Researcher: The target is the bacterial transcriptional regulator SarZ, with this sequence: MDDLLKLDKQLCFSVYVLHREIMQQYRTILEEIDLTYPQYITMMALWENDEQTVNQLGAKLFLDNGTLTPLLKRLETKALLTRTRSKEDERVVKVQLTAQGLQLKEKASCVPMQIFEALKLDYADMVQLKALAEKIVHNVGNS

The starting design is a 65-residue minibinder: SSLDKIERALKKRKQATKKVYAAAVDKVDDDGDAGEEGEKAVKEAEYETFEVPFLLRFFMLLRNQ

Co-folded model of the target and the binder:
Amino acid sequence: MDDLLKLDKQLCFSVYVLHREIMQQYRTILEEIDLTYPQYITMMALWENDEQTVNQLGAKLFLDNGTLTPLLKRLETKALLTRTRSKEDERVVKVQLTAQGLQLKEKASCVPMQIFEALKLDYADMVQLKALAEKIVHNVGNS
Amino acid sequence: SSLDKIERALKKRKQATKKVYAAAVDKVDDDGDAGEEGEKAVKEAEYETFEVPFLLRFFMLLRNQ
């Protein structure tokens, strides 16, 4: 237990530092296309499947409505998407890309390579890191 | 317990940051673009709002180990 109280023995501290470093790299790279990381993952979800509900986006992105609503409002103000209330159920809001939002995909296409290069990690280590992260998420989800 | 206090503090910060973020977004929309200072404030509030749920997730992982 005493070893577990030292920061350099804490797995979670190493992951915390890694997360902050990765977010800083995304922040630098995404500034060039005028997106934040939360905006970027929201756009990625819509580029994969357009016309999702707010609830569907929240589930996919692991974001609650208190975070997602102002995020979507900001993206709508930037003319990248629209939000339309369902006539059948006013609590359902559909989110649809604009032409400008769809076109932004082309500017974003270089972001994955830029992040890969910024992390200065060889491909094999990147694959291993991703696999370990997914394994941990899977194990916690099944417990 | 001290772990319960930390968890409560993180949940309280999560609620506070969401309110700040929503207000920052509304202010920019009301002013019709408050310029670079308004845009910077929205970006910072957004990053803060994203980070707090991540911190809570890490705390929950530590608590379960």

What does the site look like?

Modeller: The binder presents two helices. Helix 1 lies across target Pro70 and Leu71, between salt bridges to target Asp64 and Lys73. Helix 2 runs from target Arg74, past Thr36 and Pro38, to the target helix bearing Cys12, Tyr16 and His19. All structures and effects described here are a structural model's predictions, plausible but not confirmed by measurement.

Researcher: The first trial is E39D, in binder helix 2. What happens?

Modeller: Computed binding is about unchanged, so the starting design remains the running best. Binder Glu39 forms a salt bridge with target Arg74. Aspartate keeps the charge on a shorter side chain, but this variant's placement is too uncertain to say whether the bridge survives.

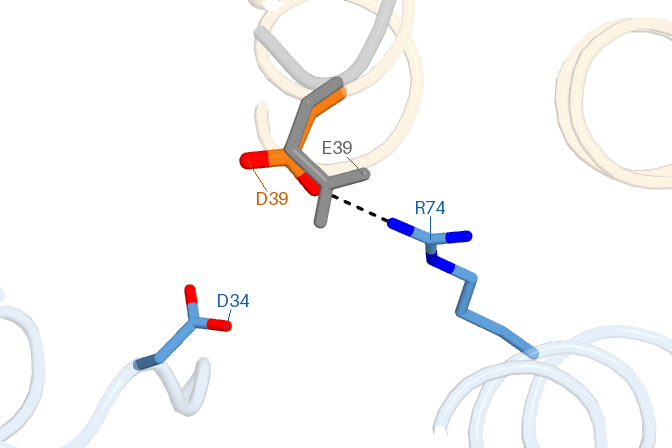
E39D beside target Asp34 and Arg74, with the old side chain gray, the new one orange and target residues blue. In every panel, a dashed line is a polar contact in that particular model; the text counts only contacts that most of the models share.

Researcher: What about A22L, in helix 1?

Modeller: It is predicted to be harmless, with no gain, and is not kept. Alanine only grazes target Pro70, whereas leucine rests against it. Binder Tyr21 meanwhile loses its packing with target Leu71, so the two changes may cancel.

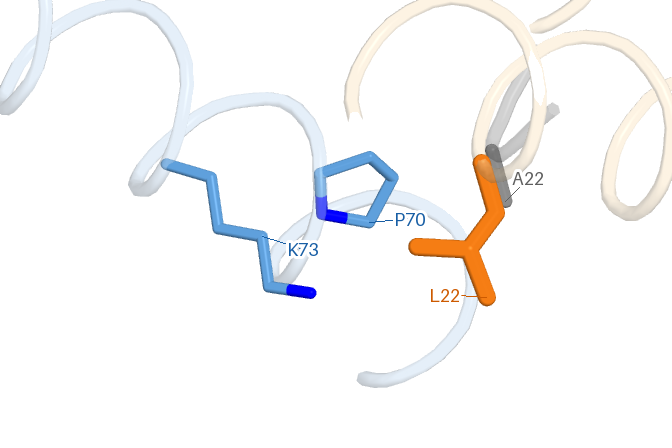
A22L with target Pro70 and Lys73.

Researcher: And K14H+F58L, one replacement in each helix?

Modeller: Computed binding goes up, making this the running best. Binder His14 hydrogen-bonds to target Asp64 where lysine makes a salt bridge. The smaller Leu58 keeps phenylalanine's hydrophobic contacts with target Val15 and Tyr16 but lets go of Cys12. Binder Tyr47 also gains a hydrogen bond to the backbone of target Tyr37. This trial cannot divide the credit between the replacements.

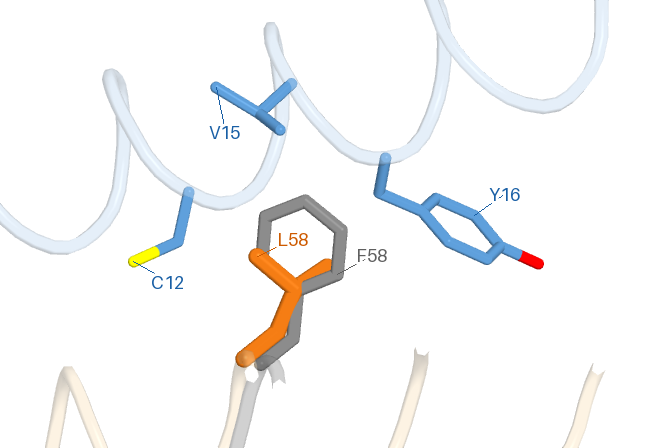
F58L with target Cys12, Val15 and Tyr16.

Researcher: How does V25W fare in helix 1?

Modeller: It is predicted to be harmful and is dropped. Valine sits against target Pro70 and Lys73, while tryptophan lies on target Arg74 instead. Binder Val42 loses its contact with that arginine, and binder Tyr21 loses its hydrogen bond to the backbone of target Leu71. The large ring probably unsettles its neighbours.

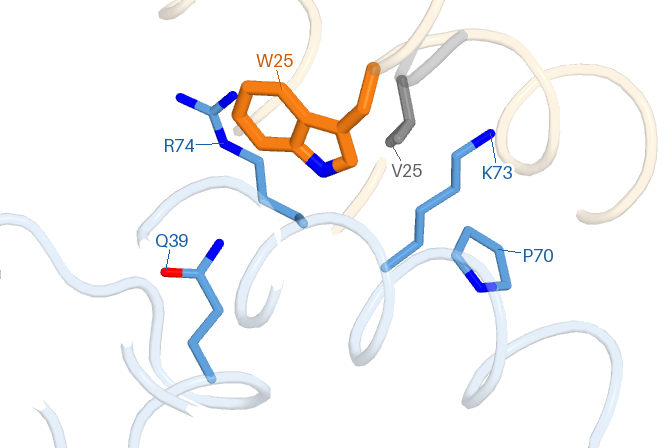
V25W with target Gln39, Pro70, Lys73 and Arg74.

Researcher: What does D29E do, a turn further along?

Modeller: Computed binding holds level, and the running best stands. Binder Asp29 pairs with target Arg74 and both touches and hydrogen-bonds to target Thr77. The longer glutamate pairs with target Lys73 instead, apparently an even exchange on this positively charged patch.

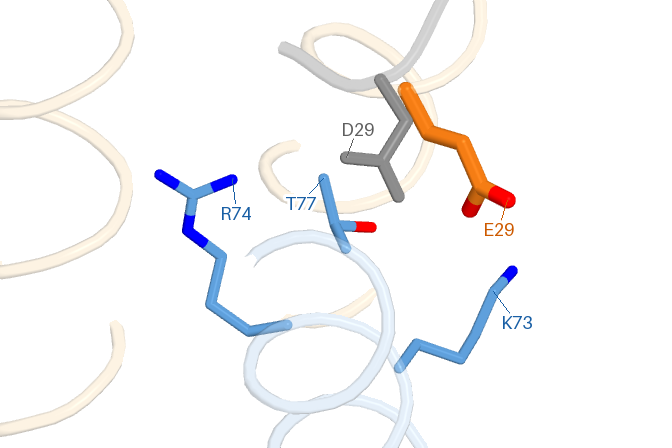
D29E with target Lys73, Arg74 and Thr77.

Researcher: What comes of V25Y+Y47T?

Modeller: Computed binding goes down sharply, and the pair is discarded. In the running best, binder Tyr47 on helix 2 lies against target Arg27, Thr36 and Pro38, besides bonding to the backbone of Tyr37. Threonine probably cannot span that surface, and tyrosine may be too bulky for valine's place by target Pro70. The variant has no reliable placement, so either could be responsible.

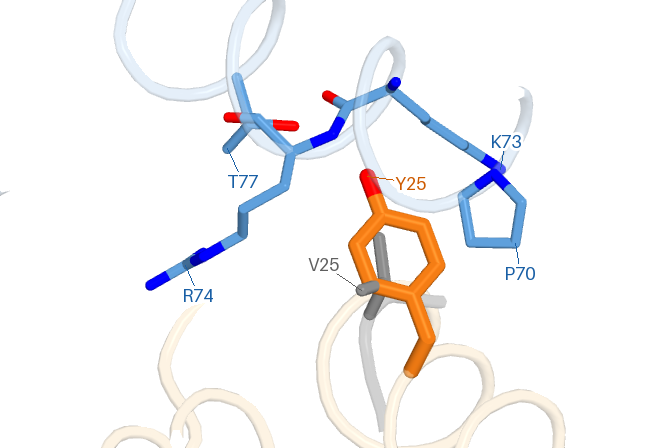
V25Y with target Pro70, Lys73, Arg74 and Thr77.

Researcher: And Y21I+E51Y?

Modeller: That pair is predicted to be very harmful and is not kept. Binder Tyr21 covers target Pro70 and Leu71 and bonds to the latter's backbone, while binder Glu51 on helix 2 hydrogen-bonds to target His19. Isoleucine lacks the ring and hydroxyl, and tyrosine lacks the carboxylate. Both helices may lose a hold, though the new contacts are unresolved.

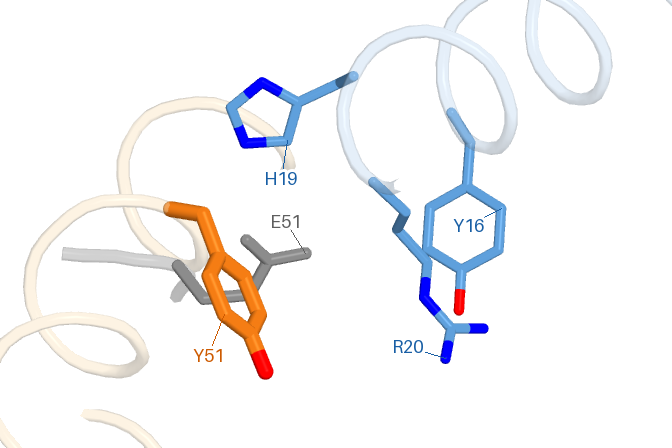
E51Y with target Tyr16, His19 and Arg20.

Researcher: What about E46Y+F54K, both in helix 2?

Modeller: Computed binding goes far down, so neither stays. Binder Glu46 hydrogen-bonds to target Thr36 and Gln39 while nestling against Pro38 and Leu71. Binder Phe54 covers target Val15, Tyr16 and His19. No dependable arrangement emerges, but a ring may crowd the first site, and a charge may suit the largely hydrophobic second site poorly.

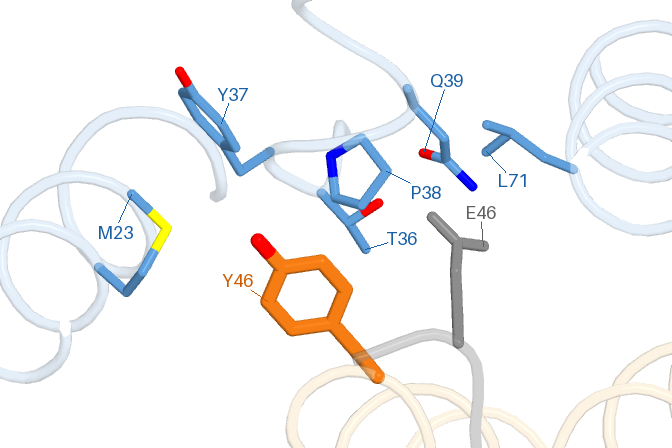
E46Y with target Thr36, Pro38, Gln39 and Leu71 among its neighbours.

Researcher: How does F50D+R57A turn out, on the same helix?

Modeller: It is predicted to be strongly harmful and is set aside. Binder Phe50 fits against target Tyr37, Pro38 and Leu63, whereas binder Arg57 only brushes target Val140. Putting aspartate's charge on a hydrophobic patch seems the likelier cause, but the replacements come together and the variant's position is uncertain.

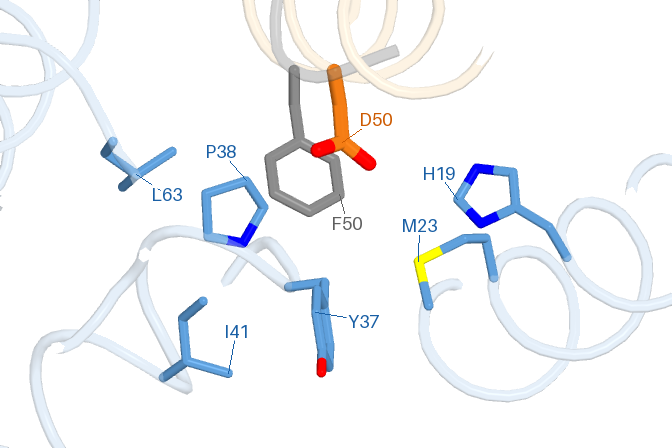
F50D with surrounding target residues, including Tyr37, Pro38 and Leu63.

Researcher: And E46Y+L62V?

Modeller: Computed binding goes down steeply, leaving the running best in place. Binder Leu62, late in helix 2, touches target Cys12, which the shorter valine might miss. The new contacts cannot be read reliably. Two large losses now share E46Y, which casts suspicion on it without isolating it.

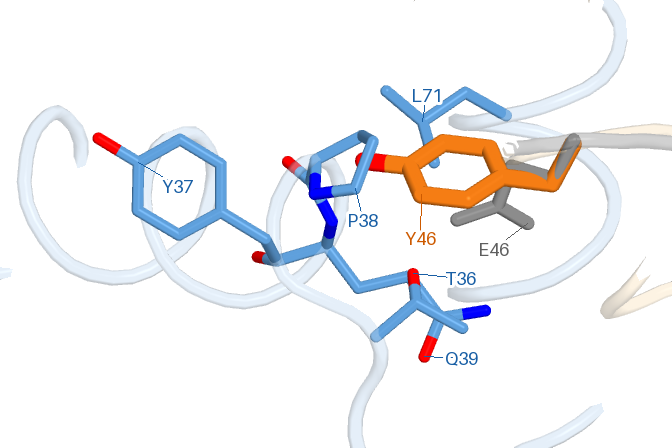
E46Y, with the variant laid onto the earlier design's pose, near target Thr36, Pro38, Gln39 and Leu71.

Researcher: What happens with H14K+Q65S?

Modeller: The pair is predicted to be harmless, without benefit, and is not adopted. Binder His14 bonds to target Asp64, but the restored lysine finds no lasting partner. At the binder's tail, serine only skims target Asp8 where glutamine rests on it, and binder Val42 leaves target Arg74. This hints that His14 matters little to the earlier gain.

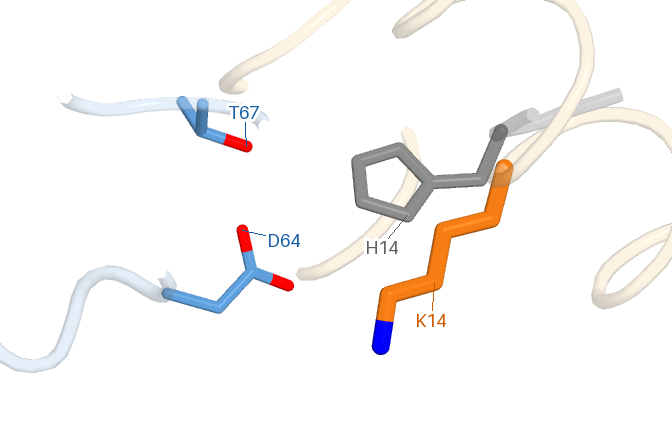
H14K with target Asp64 and Thr67.

Researcher: What about the adjacent replacements E46A+Y47D?

Modeller: Computed binding goes down a long way, and both are dropped. Binder Glu46 and Tyr47 together grip the target stretch from Thr36 to Gln39. Alanine cannot make glutamate's side-chain hydrogen bonds, and aspartate offers little of tyrosine's surface. That grip is presumably lost, although the variant cannot be placed with confidence.

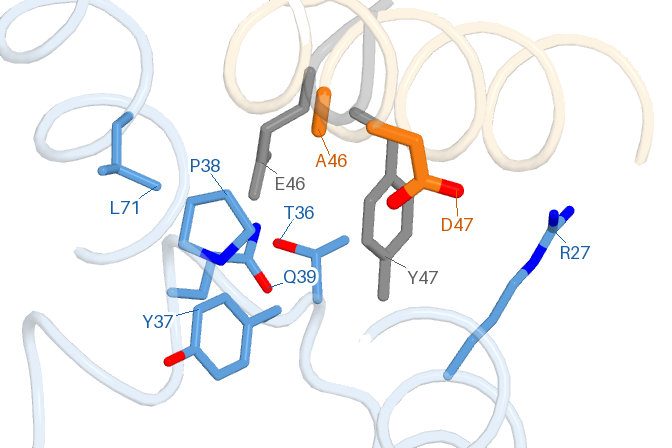
E46A+Y47D with target Arg27, Thr36, Tyr37, Pro38, Gln39 and Leu71.

Researcher: And P53M, within helix 2?

Modeller: Computed binding goes up greatly, and this becomes the running best. Proline has no stable target contact, while methionine reaches target Leu63. Binder Lys18 and Phe50 gain packing with target Thr67, and binder Arg57 bonds to the backbone of target Phe62. The binder gives up hydrogen bonds from His14 to target Asp64 and from Glu46 to target Gln39, plus Asp29's packing with target Thr77. Methionine probably helps both by adding hydrophobic contact and by restoring the backbone hydrogen bond that proline denies a helix.

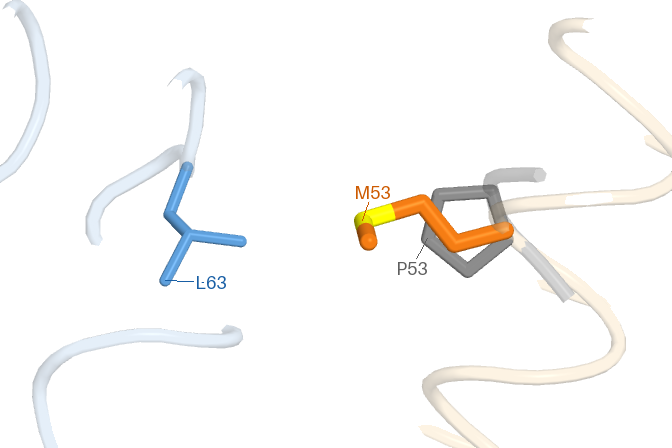
P53M with target Leu63.

Researcher: What does R57I do, one turn along?

Modeller: It is predicted to be harmful, so arginine stays. Binder Arg57 now lies against target Phe62 and bonds to its backbone, whereas isoleucine makes no lasting contact. Binder Phe54 also loses target Val15 and Tyr16, and binder Leu61 loses target Ile136. Arginine's reach and polar tip may help seat this end of the helix.

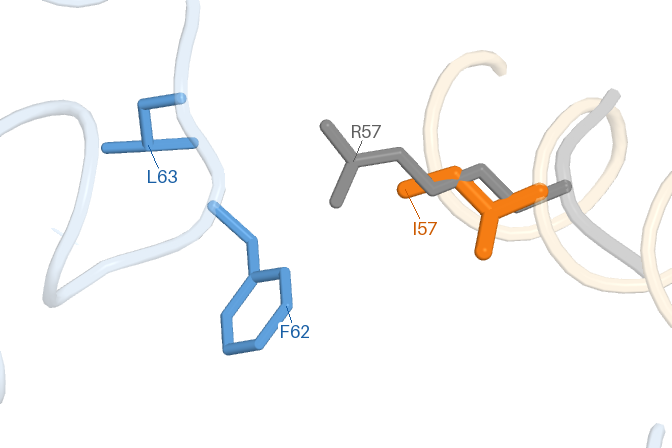
R57I with target Phe62 and Leu63.

Researcher: How about K18E+A22S, in helix 1?

Modeller: Computed binding stays about the same, and the pair is not carried forward. Binder Lys18's salt bridge to target Asp64 gives way to two neighbouring negative charges. However, glutamate still lies on target Gly66 and Thr67 and hydrogen-bonds to that threonine's side chain and backbone. Binder Ser22 meets target Pro70 more fully than alanine, and binder Thr49 touches target Thr67. These gains may offset the repulsion.

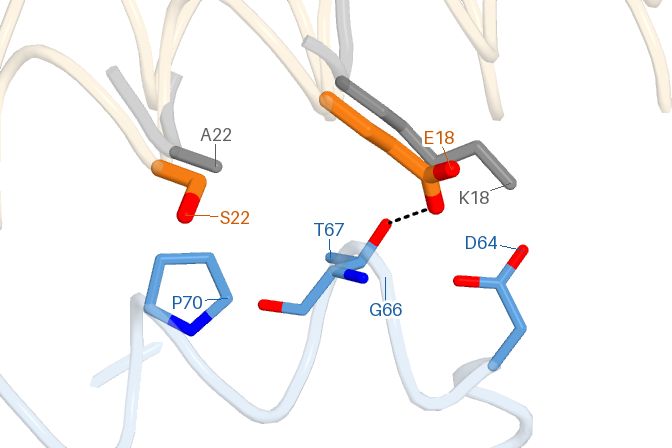
K18E+A22S with target Asp64, Gly66, Thr67 and Pro70.

Researcher: And D29L+E39D?

Modeller: Together they are predicted to be helpful, giving a new running best. Binder Leu29 only grazes target Thr77, where aspartate makes a hydrogen bond. Binder Asp39 keeps the salt bridge to target Arg74 but sits near the like charge of target Asp34, and binder Phe54 loses target Val15. These contacts do not explain the gain. E39D alone is neutral in the starting design, which points tentatively to D29L or the combination.

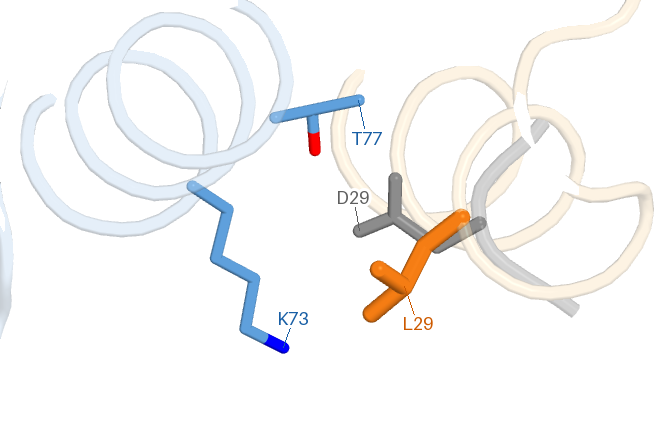
D29L with target Lys73 and Thr77.

Researcher: What comes of K18Y?

Modeller: Computed binding goes down heavily, so lysine is retained. Tyrosine lies on target Gly66, Thr67 and Pro70 and bonds to the glycine's backbone, but forfeits the salt bridge to target Asp64. Binder Lys43 gains a salt bridge to target Glu31 and binder Glu46 a hydrogen bond to target Gln39, while binder Glu51 loses its bond to target His19. Since glutamate is tolerated here alongside A22S, the ring's bulk is a likelier cause than the missing positive charge.

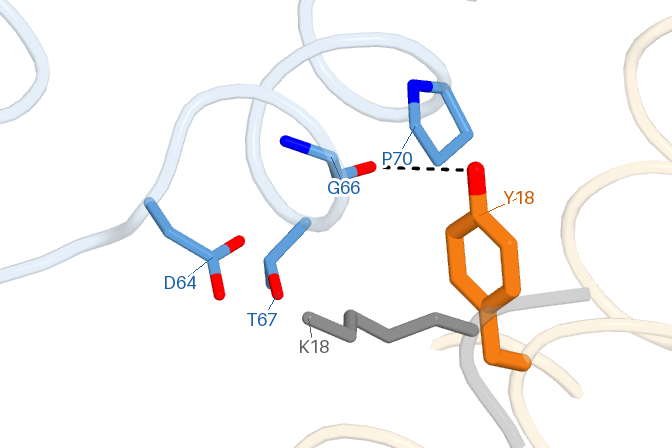
K18Y with target Asp64, Gly66, Thr67 and Pro70.

Researcher: Which design is best overall?

Modeller: The one carrying K14H+D29L+E39D+P53M+F58L, with computed binding far above the start and a confidently predicted interface: SSLDKIERALKKRHQATKKVYAAAVDKVLDDGDAGEEGDKAVKEAEYETFEVMFLLRLFMLLRNQ

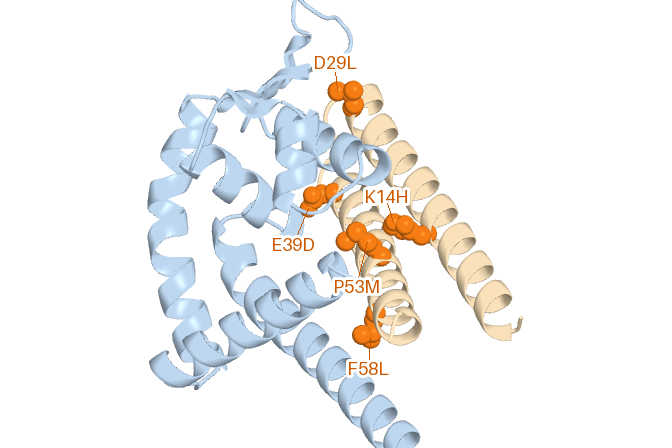
The final complex, with the target pale blue, the binder pale orange and side chains that differ from the start as orange spheres.

Researcher: What does this target want from a binder?

Modeller: The predictions favor a hydrophobic face along helix 2: binder Phe50 on target Pro38 and Leu63, Met53 on target Leu63, Phe54 and Leu55 on target Tyr16, and Leu58 and Leu62 on target Cys12. Methionine in place of proline is the clearest single gain. Long polar side chains flank that face, with binder Glu46 bonding to target Thr36, Glu51 to target His19, and Arg57 to the backbone of target Phe62.

On helix 1, they favor a flexible side chain at binder position 18, with Tyr21 and a compact Val25 over target Pro70. Acidic residues at binder positions 26 and 39 meet target Lys73 and Arg74, while binder positions 14, 22 and 29 appear tolerant.

They disfavor bulky rings at binder positions 18 and 25, proline at 53 and isoleucine at 57. Replacing binder Tyr21, Glu46, Tyr47, Phe50, Glu51 or Phe54 also looks risky, though that evidence comes only from paired replacements, and Tyr47 is not among the final design's predicted contacts.